A lysine on a helix of the target, with a phenylalanine beside it, offers a binder a positive charge and a greasy surface in one spot. The target is AmmeMemoRadiSam system protein A from Campylobacterales, and the binder is a 94-residue minibinder.

Target sequence: MDKQLILELSKKAILQKFDKNIEIDKIILKQKYPFLSEKRASFVTINKYGKLRGCIGSLIATKSLLDDLISNSYMAAFEDPRFFELSIEEFKECEIEISILSHPQELNYKDFNDLKDKLIPNIHGVILEFDGRRSTFLPQVWQMLPKFEDFFAQLCFKGSFEIDEKFKPKVYTYEVELIK

Starting binder: NAADELFEEFLEEKLGLSPEQVKRIKKIGKKSKKIDEILRKLFLFALDGGDSFEERKIYNKGLEAVKKEDLSEEERKDILNVLKRYAEYVRRNQ

Predicted starting complex, target first:
């Protein structure tokens, strides 16, 4: 995954509003960089002097990474209801951060003590799947619930799961890659 | 426990409830387990920026529970105030 390219594409998506000569050729980009065609969820955060200036993102991967990135970048700059539309002058004082969610991967585990040892706080987002239902926490939730016992109990509670002898959920982990 | 402390901090610091209002919400939660679980689930959805479809479903269950649970009129107003402040909080932070 080319981090510099992703950052440049986000900037271009914003700058297109101000300069019609800026073009993003999606067909050529997806041919040259196949990872841009993969369905991936992204968040685009715009900061100004260390403070939030706009943030739009996707939790569910329904679009190609390229389409999701362009859309979220544009919306963070111009359609975040918390802020006025970004001007070109203001944009020059801003920094962009992009978060890309990895594809969830099933984590094999023997029992909950083994699960505790395999989950990495602040790195792993966690998805539990049991009885046709899912419950999910982002990696950042570890900052508030750093102990596995608390994190796991609240994740189960969020999903309305009872922890009994039959409760053996499938566990998936994912990570968030920060680009800035 | 850590989850209870975080929930109470959410009510006070993010939703702007006074300590007295938080006490009343906790008392209602002991009286109605359904109300307590709904509010705590909404808190957990607020922690991670949430699945907006599932969050909306839980929020609507909260509105129903206020009508159906055996609460006084003052208790109903207290819970409706929390739900209103939650909706305003989520709108500002999405």
């Amino acid at each position: 995954m080319d981090k510099q390219l992703i950052l440049e594409l986000s900037k271009k998506a914003i700058l297109q509003k101000f300069d019609k000569n800026i073009e993003i050729d999606k067909i050529i980009l997806k041919q040259k960089y196949p990872f841009l065609s993969e369905k991936r969820a992204s968040f685009v955060t715009i900061n100004k002097y260390g403070k939030l200036r706009g943030c739009i993102g996707s939790l569910i991967a329904t679009k190609s990474l390229l389409d999701d990135l362009i859309s979220n970048s544009y919306m963070a700059a111009f359609e975040d209801p918390r802020f006025f539309e970004l001007s070109i002058e203001e944009f020059k004082e801003c920094e962009i951060e992009i978060s890309i969610l990895s594809h969830p991967q099933e984590l094999n585990y023997k029992d909950f003590n083994d699960l505790k040892d395999k989950l990495i706080p602040n790195i792993h987002g966690v998805i539990l799947e049991f009885d046709g239902r899912r419950s999910t926490f982002l990696p950042q939730v570890w900052q508030m619930l750093p102990k596995f016992e608390d994190f796991f109990a609240q994740l189960c509670f969020k999903g309305s799961f009872e922890i009994d002898e039959k409760f053996k959920p499938k566990v998936y982990t994912y990570e968030v890659e920060l680009i800035k | 426990n850590a989850a209870d402390e975080l929930f109470e901090e959410f009510l006070e610091e993010k939703l702007g409830l006074s300590p007295e209002q938080v006490k009343r919400i906790k008392k209602i939660g002991k009286k109605s387990k359904k109300i307590d679980e709904i509010l705590r689930k909404l808190f957990l959805f607020a922690l991670d920026g949430g699945d907006s479809f599932e969050e909306r479903k839980i929020y609507n269950k909260g509105l129903e529970a206020v009508k159906k649970e055996d609460l006084s009129e003052e208790e109903r107003k207290d819970i409706l105030n929390v739900l209103k402040r939650y909706a305003e909080y989520v709108r500002r932070n999405q």

All structures and outcomes here are computed predictions, not measurements.

That pair is the target's K158 and F157, and the binder's third helix lies across them. Each step mutates the parent, meaning the best design so far.

## Step 1: E37D and D51E

Does binding survive E37D with D51E? Yes, and it is predicted to improve. The shorter D37 still rests against target F157, while loop position 51 gives up a faint touch on target L59. These contacts do not explain the gain, but both mutations carry forward.

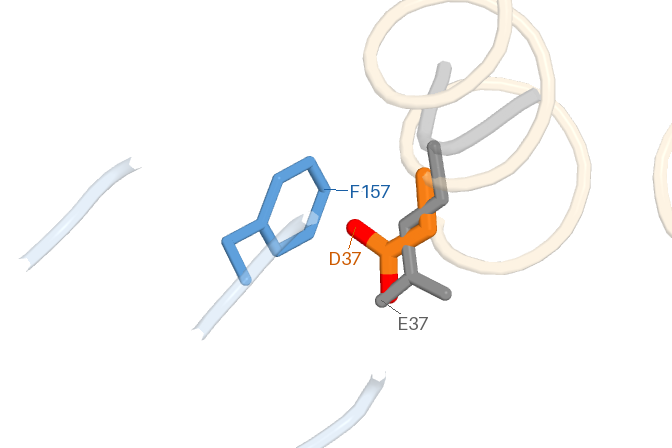
E37D beside target F157, with the old side chain gray, the new one orange and the target's residues blue. Only one of the repeated predictions is pictured each time, with dashes for its possible hydrogen bonds; the description keeps to bonds found in a majority of the models.

## Step 2: L44Q and D48E

Do L44Q and D48E cost us anything? Yes, predicted binding falls sharply, and the binder cannot be placed reliably. In the parent, L44 nestles among target F137, Q154, F157 and K158, while D48 forms a salt bridge with target K158 and a hydrogen bond to the backbone of target L138. A polar amide may suit that greasy patch poorly, or the longer acid may overshoot its partners.

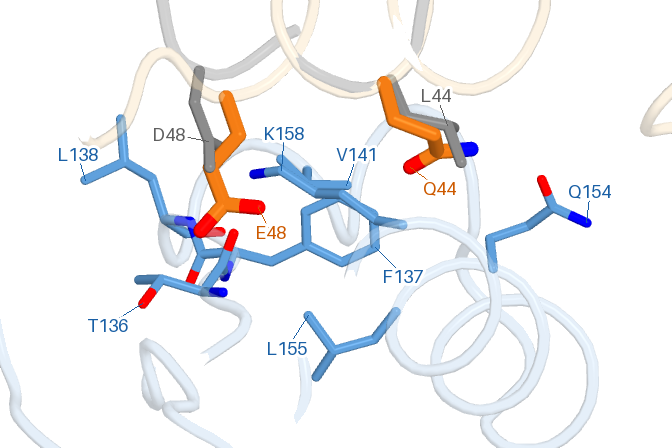
L44Q and D48E laid onto the parent's pose, near target F137, L138, Q154 and K158.

## Step 3: D37K, S52V and E88A

Would D37K, S52V and E88A set this binder back? Yes, modelled binding worsens. The binder shifts, V52 gains contact with target P81 and R82, and position 88 stays free. K37 still meets target F157, but its positive charge may be unwelcome near target K158.

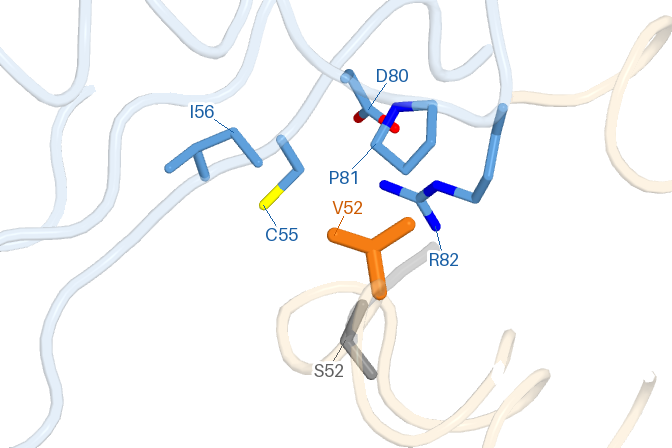
S52V near target P81 and R82, with the parent laid onto the new pose.

## Step 4: D48V

Compared with the parent, does D48V bind better? No, predicted binding declines. Valine keeps contact with target F137 but can form neither the salt bridge nor the hydrogen bond of aspartate. Binder E51 takes over the pairing with target K158, apparently without making up the loss.

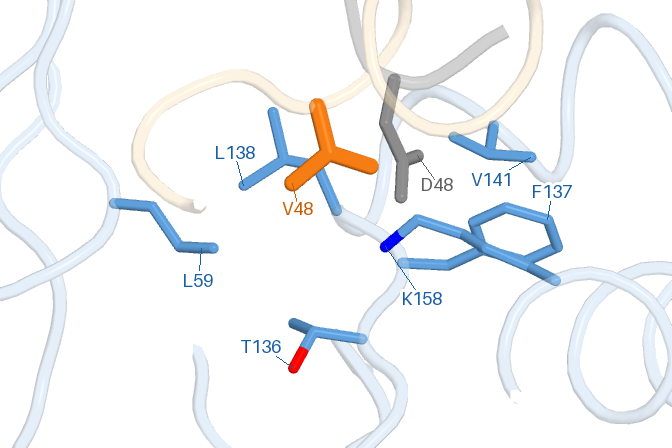
D48V among target F137, L138 and K158.

## Step 5: D48W

Would D48W bind more weakly than the parent, or more strongly? Far more weakly, by prediction, with no trustworthy arrangement of the complex. Tryptophan removes the acid just as valine does, and its bulk probably also crowds the space by target F137 and L138.

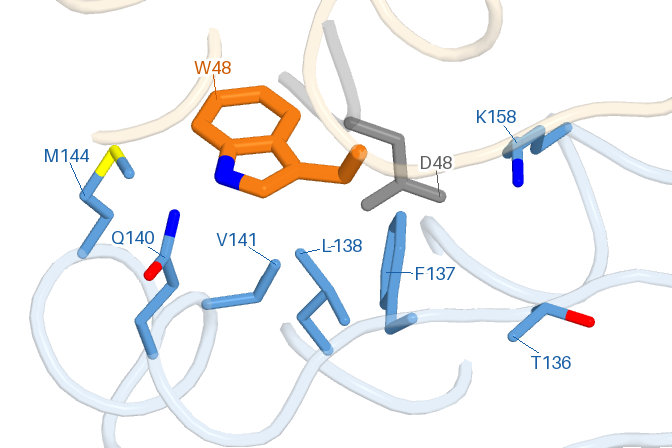
D48W near target F137, L138, V141 and K158.

## Step 6: F45Q and D48V

In what direction, if any, would F45Q with D48V move binding? Downward, in the prediction. Binder F45 lies against target K158, which Q45 only grazes. V48 touches target L59, F137 and K158 but lacks aspartate's polar bonds, and binder E51 again supplies a salt bridge. Since D48V alone is already worse, the effect of F45Q is unclear.

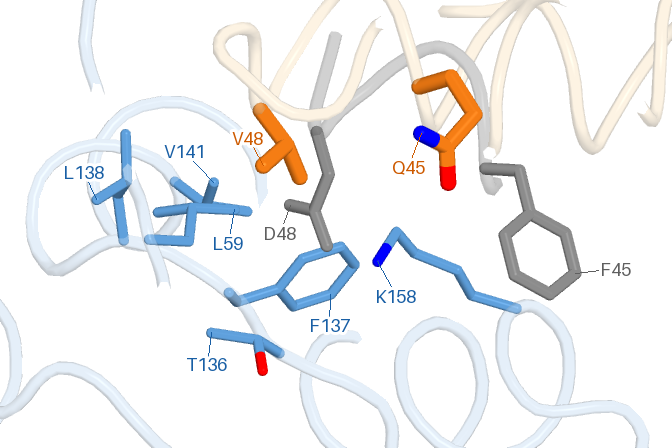
F45Q and D48V near target L59, F137 and K158.

## Step 7: R40Y and K41I

Does binding come through R40Y and K41I intact? No, it is predicted to weaken greatly, leaving the binder's placement uncertain. The parent's R40 and K41 lay their long, flexible chains against target F157, and K41 hydrogen-bonds to target S160. Isoleucine's side chain cannot make that bond, and either stiffer replacement may fit the ring poorly.

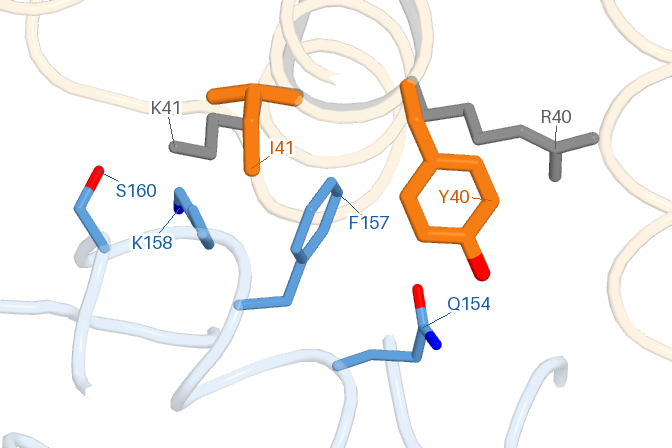
R40Y and K41I laid onto the parent's pose, near target F157 and S160.

## Step 8: L6Q, R40Q and I58E

Is there a price for L6Q, R40Q and I58E? Yes, a large loss of computed binding, with a shifted pose. On the first helix, Q6 keeps leucine's contact with target M144 but loses target L145, while Q40 still meets target F157. Position 58 has no stable target contact, so any harm from a charge there might come through the binder's own fold.

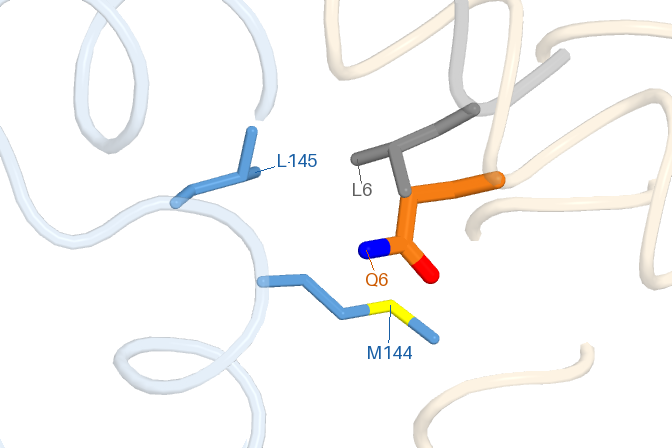
L6Q beside target M144 and L145.

## Step 9: S52V, R56M and E88A

Would S52V, R56M and E88A be a step backward? No, the prediction is more like standing still. The binder shifts, V52 settles on target P81 and R82, M56 brushes that proline, and E51 pairs with target K158. A88 makes no lasting contact. Added contacts need not improve a design, and the parent stays.

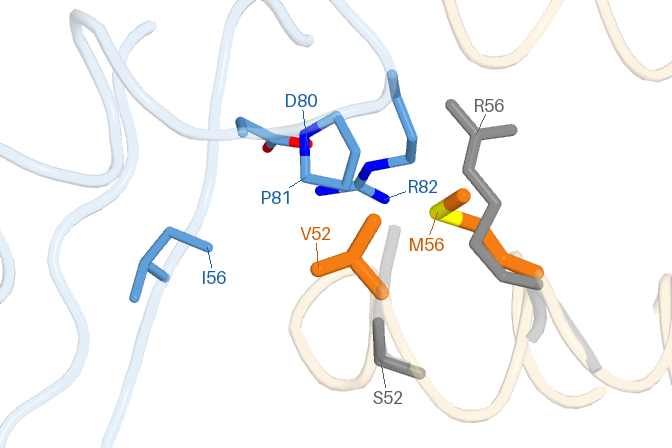
S52V and R56M near target P81 and R82, with the parent laid onto the new pose.

## Step 10: L44W, F45G and R92F

Do L44W, F45G and R92F improve on the parent? No, predicted binding drops steeply. W44 keeps leucine's partners, reaches target L145 and hydrogen-bonds to target Q154, and F92 leans on target P81. However, G45 hardly reaches target K158, and binder L47 leaves target V141. Tryptophan may be too bulky, or glycine may loosen the helix.

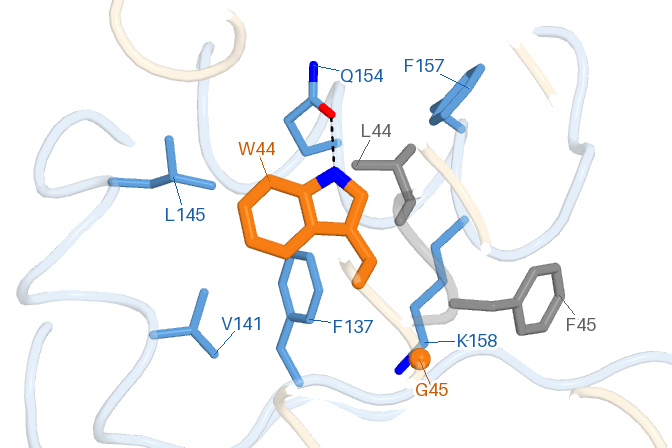
L44W and F45G among target F137, L145, Q154, F157 and K158.

## Step 11: E88A

Would E88A alone make binding weaker or stronger? Probably neither, as the predictions are roughly equal. This loop position goes from no lasting contact to a faint touch on target P81, so its charge seems to matter little. The mutation is not kept.

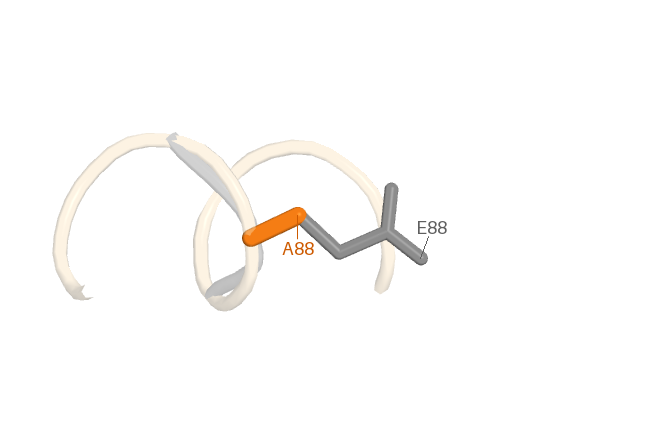
E88A, with the parent laid onto the new pose and no target residue close enough to draw.

## Step 12: D37K, D48S and Y86F

Which way, if any, do D37K, D48S and Y86F move binding? Predicted binding goes down. Position 48 trades its bonds to target L138 and K158 for a backbone hydrogen bond with target Q140. K37 stays on target F157, and position 86 remains unengaged. In the shifted pose, binder E51 pairs with target K158 and binder S52 reaches target D80 and P81, but binder L47 loses target V141. Losing either aspartate could be responsible.

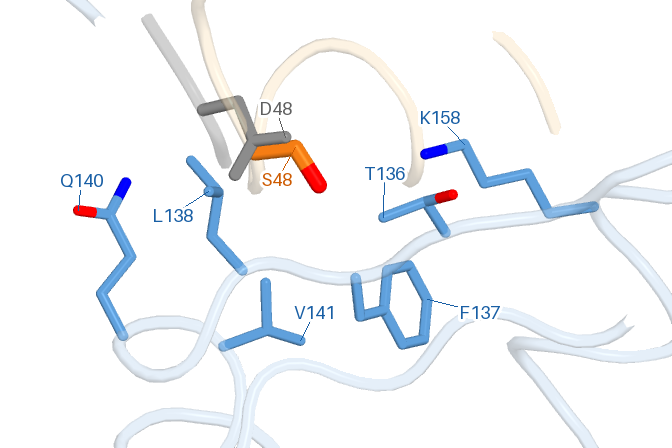
D48S near target L138, Q140 and K158, with the parent laid onto the new pose.

## Step 13: D37E and D48S

Does binding survive D37E and D48S intact? No, it is expected to weaken. The pose shifts, with E37 still on target F157. Target K158 gets a hydrogen bond from S48 and a salt bridge from binder E51, but position 48 loses its hold on target L138. This suggests that aspartate's value lies in serving both partners, although D37E may contribute to the decline.

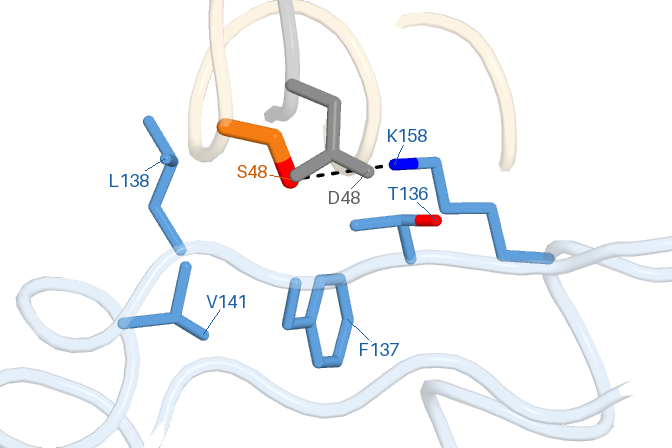
D48S near target F137, L138 and K158.

## Step 14: R91K

Does R91K cost us anything? No, modelled binding holds. The swap keeps the positive charge in a binder loop and adds only a glancing touch on target P81 and R82. The parent stays.

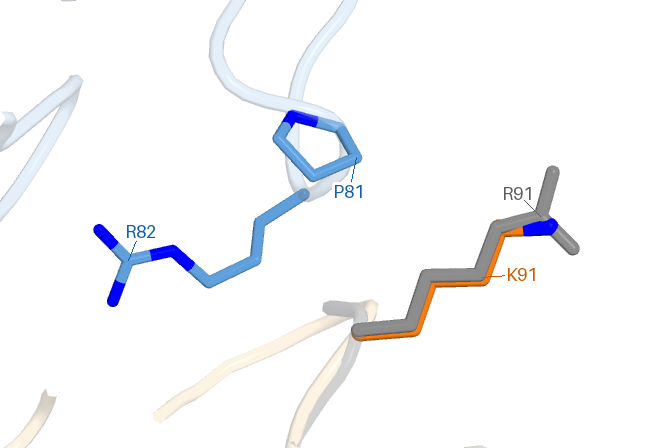
R91K near target P81 and R82, with the parent laid onto the new pose.

## Step 15: S52V, R56M and A87P

Would S52V, R56M and A87P take the binder backward? No, they are a predicted step forward, and all are kept. Where S52 and R56 have no stable partners, V52 meets target I56, P81 and R82, and M56 rests on target P81. As the pose shifts, binder D48 adds contacts with target Q140 and V141, and binder E51 with target L59.

P87 has no steady target contact, yet having A87P in place of E88A is all that separates this variant from step 9. Proline may restrain its loop in a way that helps the nonpolar pair settle.

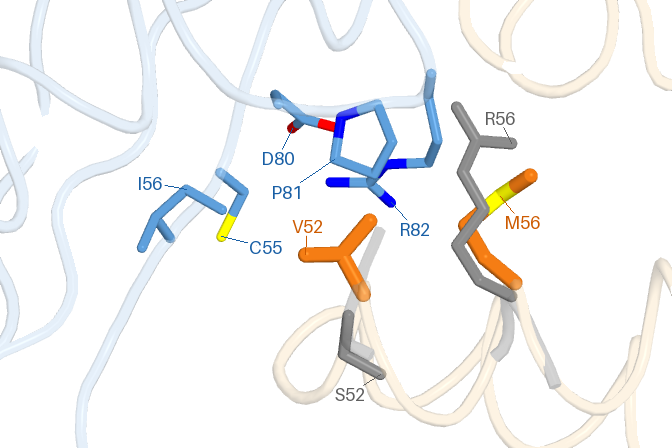
S52V and R56M near target I56, P81 and R82, with the parent laid onto the new pose.

## Step 16: F45Y

Against this new parent, does F45Y improve binding? Yes, predicted binding improves, and the mutation is kept. Tyrosine lies against target K158 as phenylalanine does. Its hydroxyl may suit the polar surroundings of a lysine, but no new contact explains the gain.

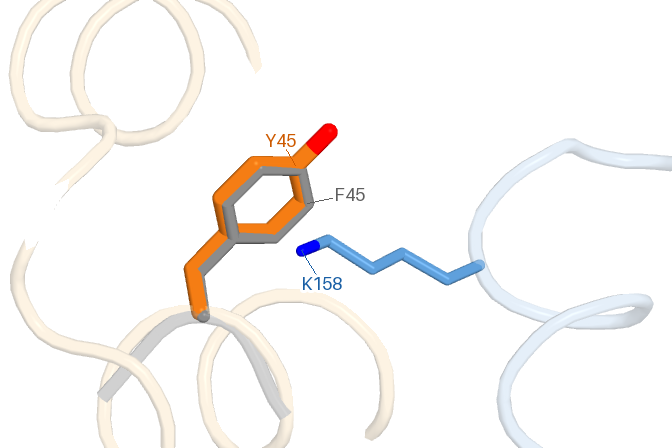
F45Y beside target K158.

## What this target wants

The best design comes from step 16. It carries E37D, F45Y, D51E, S52V, R56M and A87P, and is predicted to bind far better than the start, with a confidently modelled interface.

Final binder: NAADELFEEFLEEKLGLSPEQVKRIKKIGKKSKKIDDILRKLFLYALDGGEVFEEMKIYNKGLEAVKKEDLSEEERKDILNVLKRYPEYVRRNQ

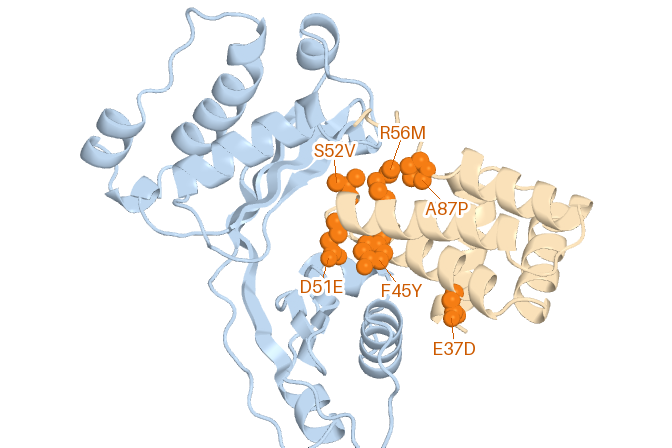
The whole final complex, with the target pale blue, the binder pale orange and side chains that differ from the start as orange spheres.

The predictions favor a third helix built around target F157 and K158. The clearest preference is aspartate at binder position 48, which reaches both target K158 and the L138 region. Tyrosine is preferred to phenylalanine at 45. With less certainty, because they change only alongside other positions, the binder does best with leucine at 44, acidic D37 and E51, long-chained R40 and K41 against target F157, and leucine at 6 against target M144 and L145.

A second patch surrounds target P81 and R82. Here the predictions favor nonpolar V52 and M56 on the binder when P87 accompanies them. In the final model, binder F53 also rests on this patch, binder E55 forms a salt bridge with target R82, and binder Y89 and V90 add backbone hydrogen bonds.

The changes to avoid, by these predictions, begin with replacing binder D48, especially with something bulky. Combinations that put a polar or oversized residue at 44, remove the ring at 45, replace L6, R40 or K41, or place lysine at 37 also fare worse.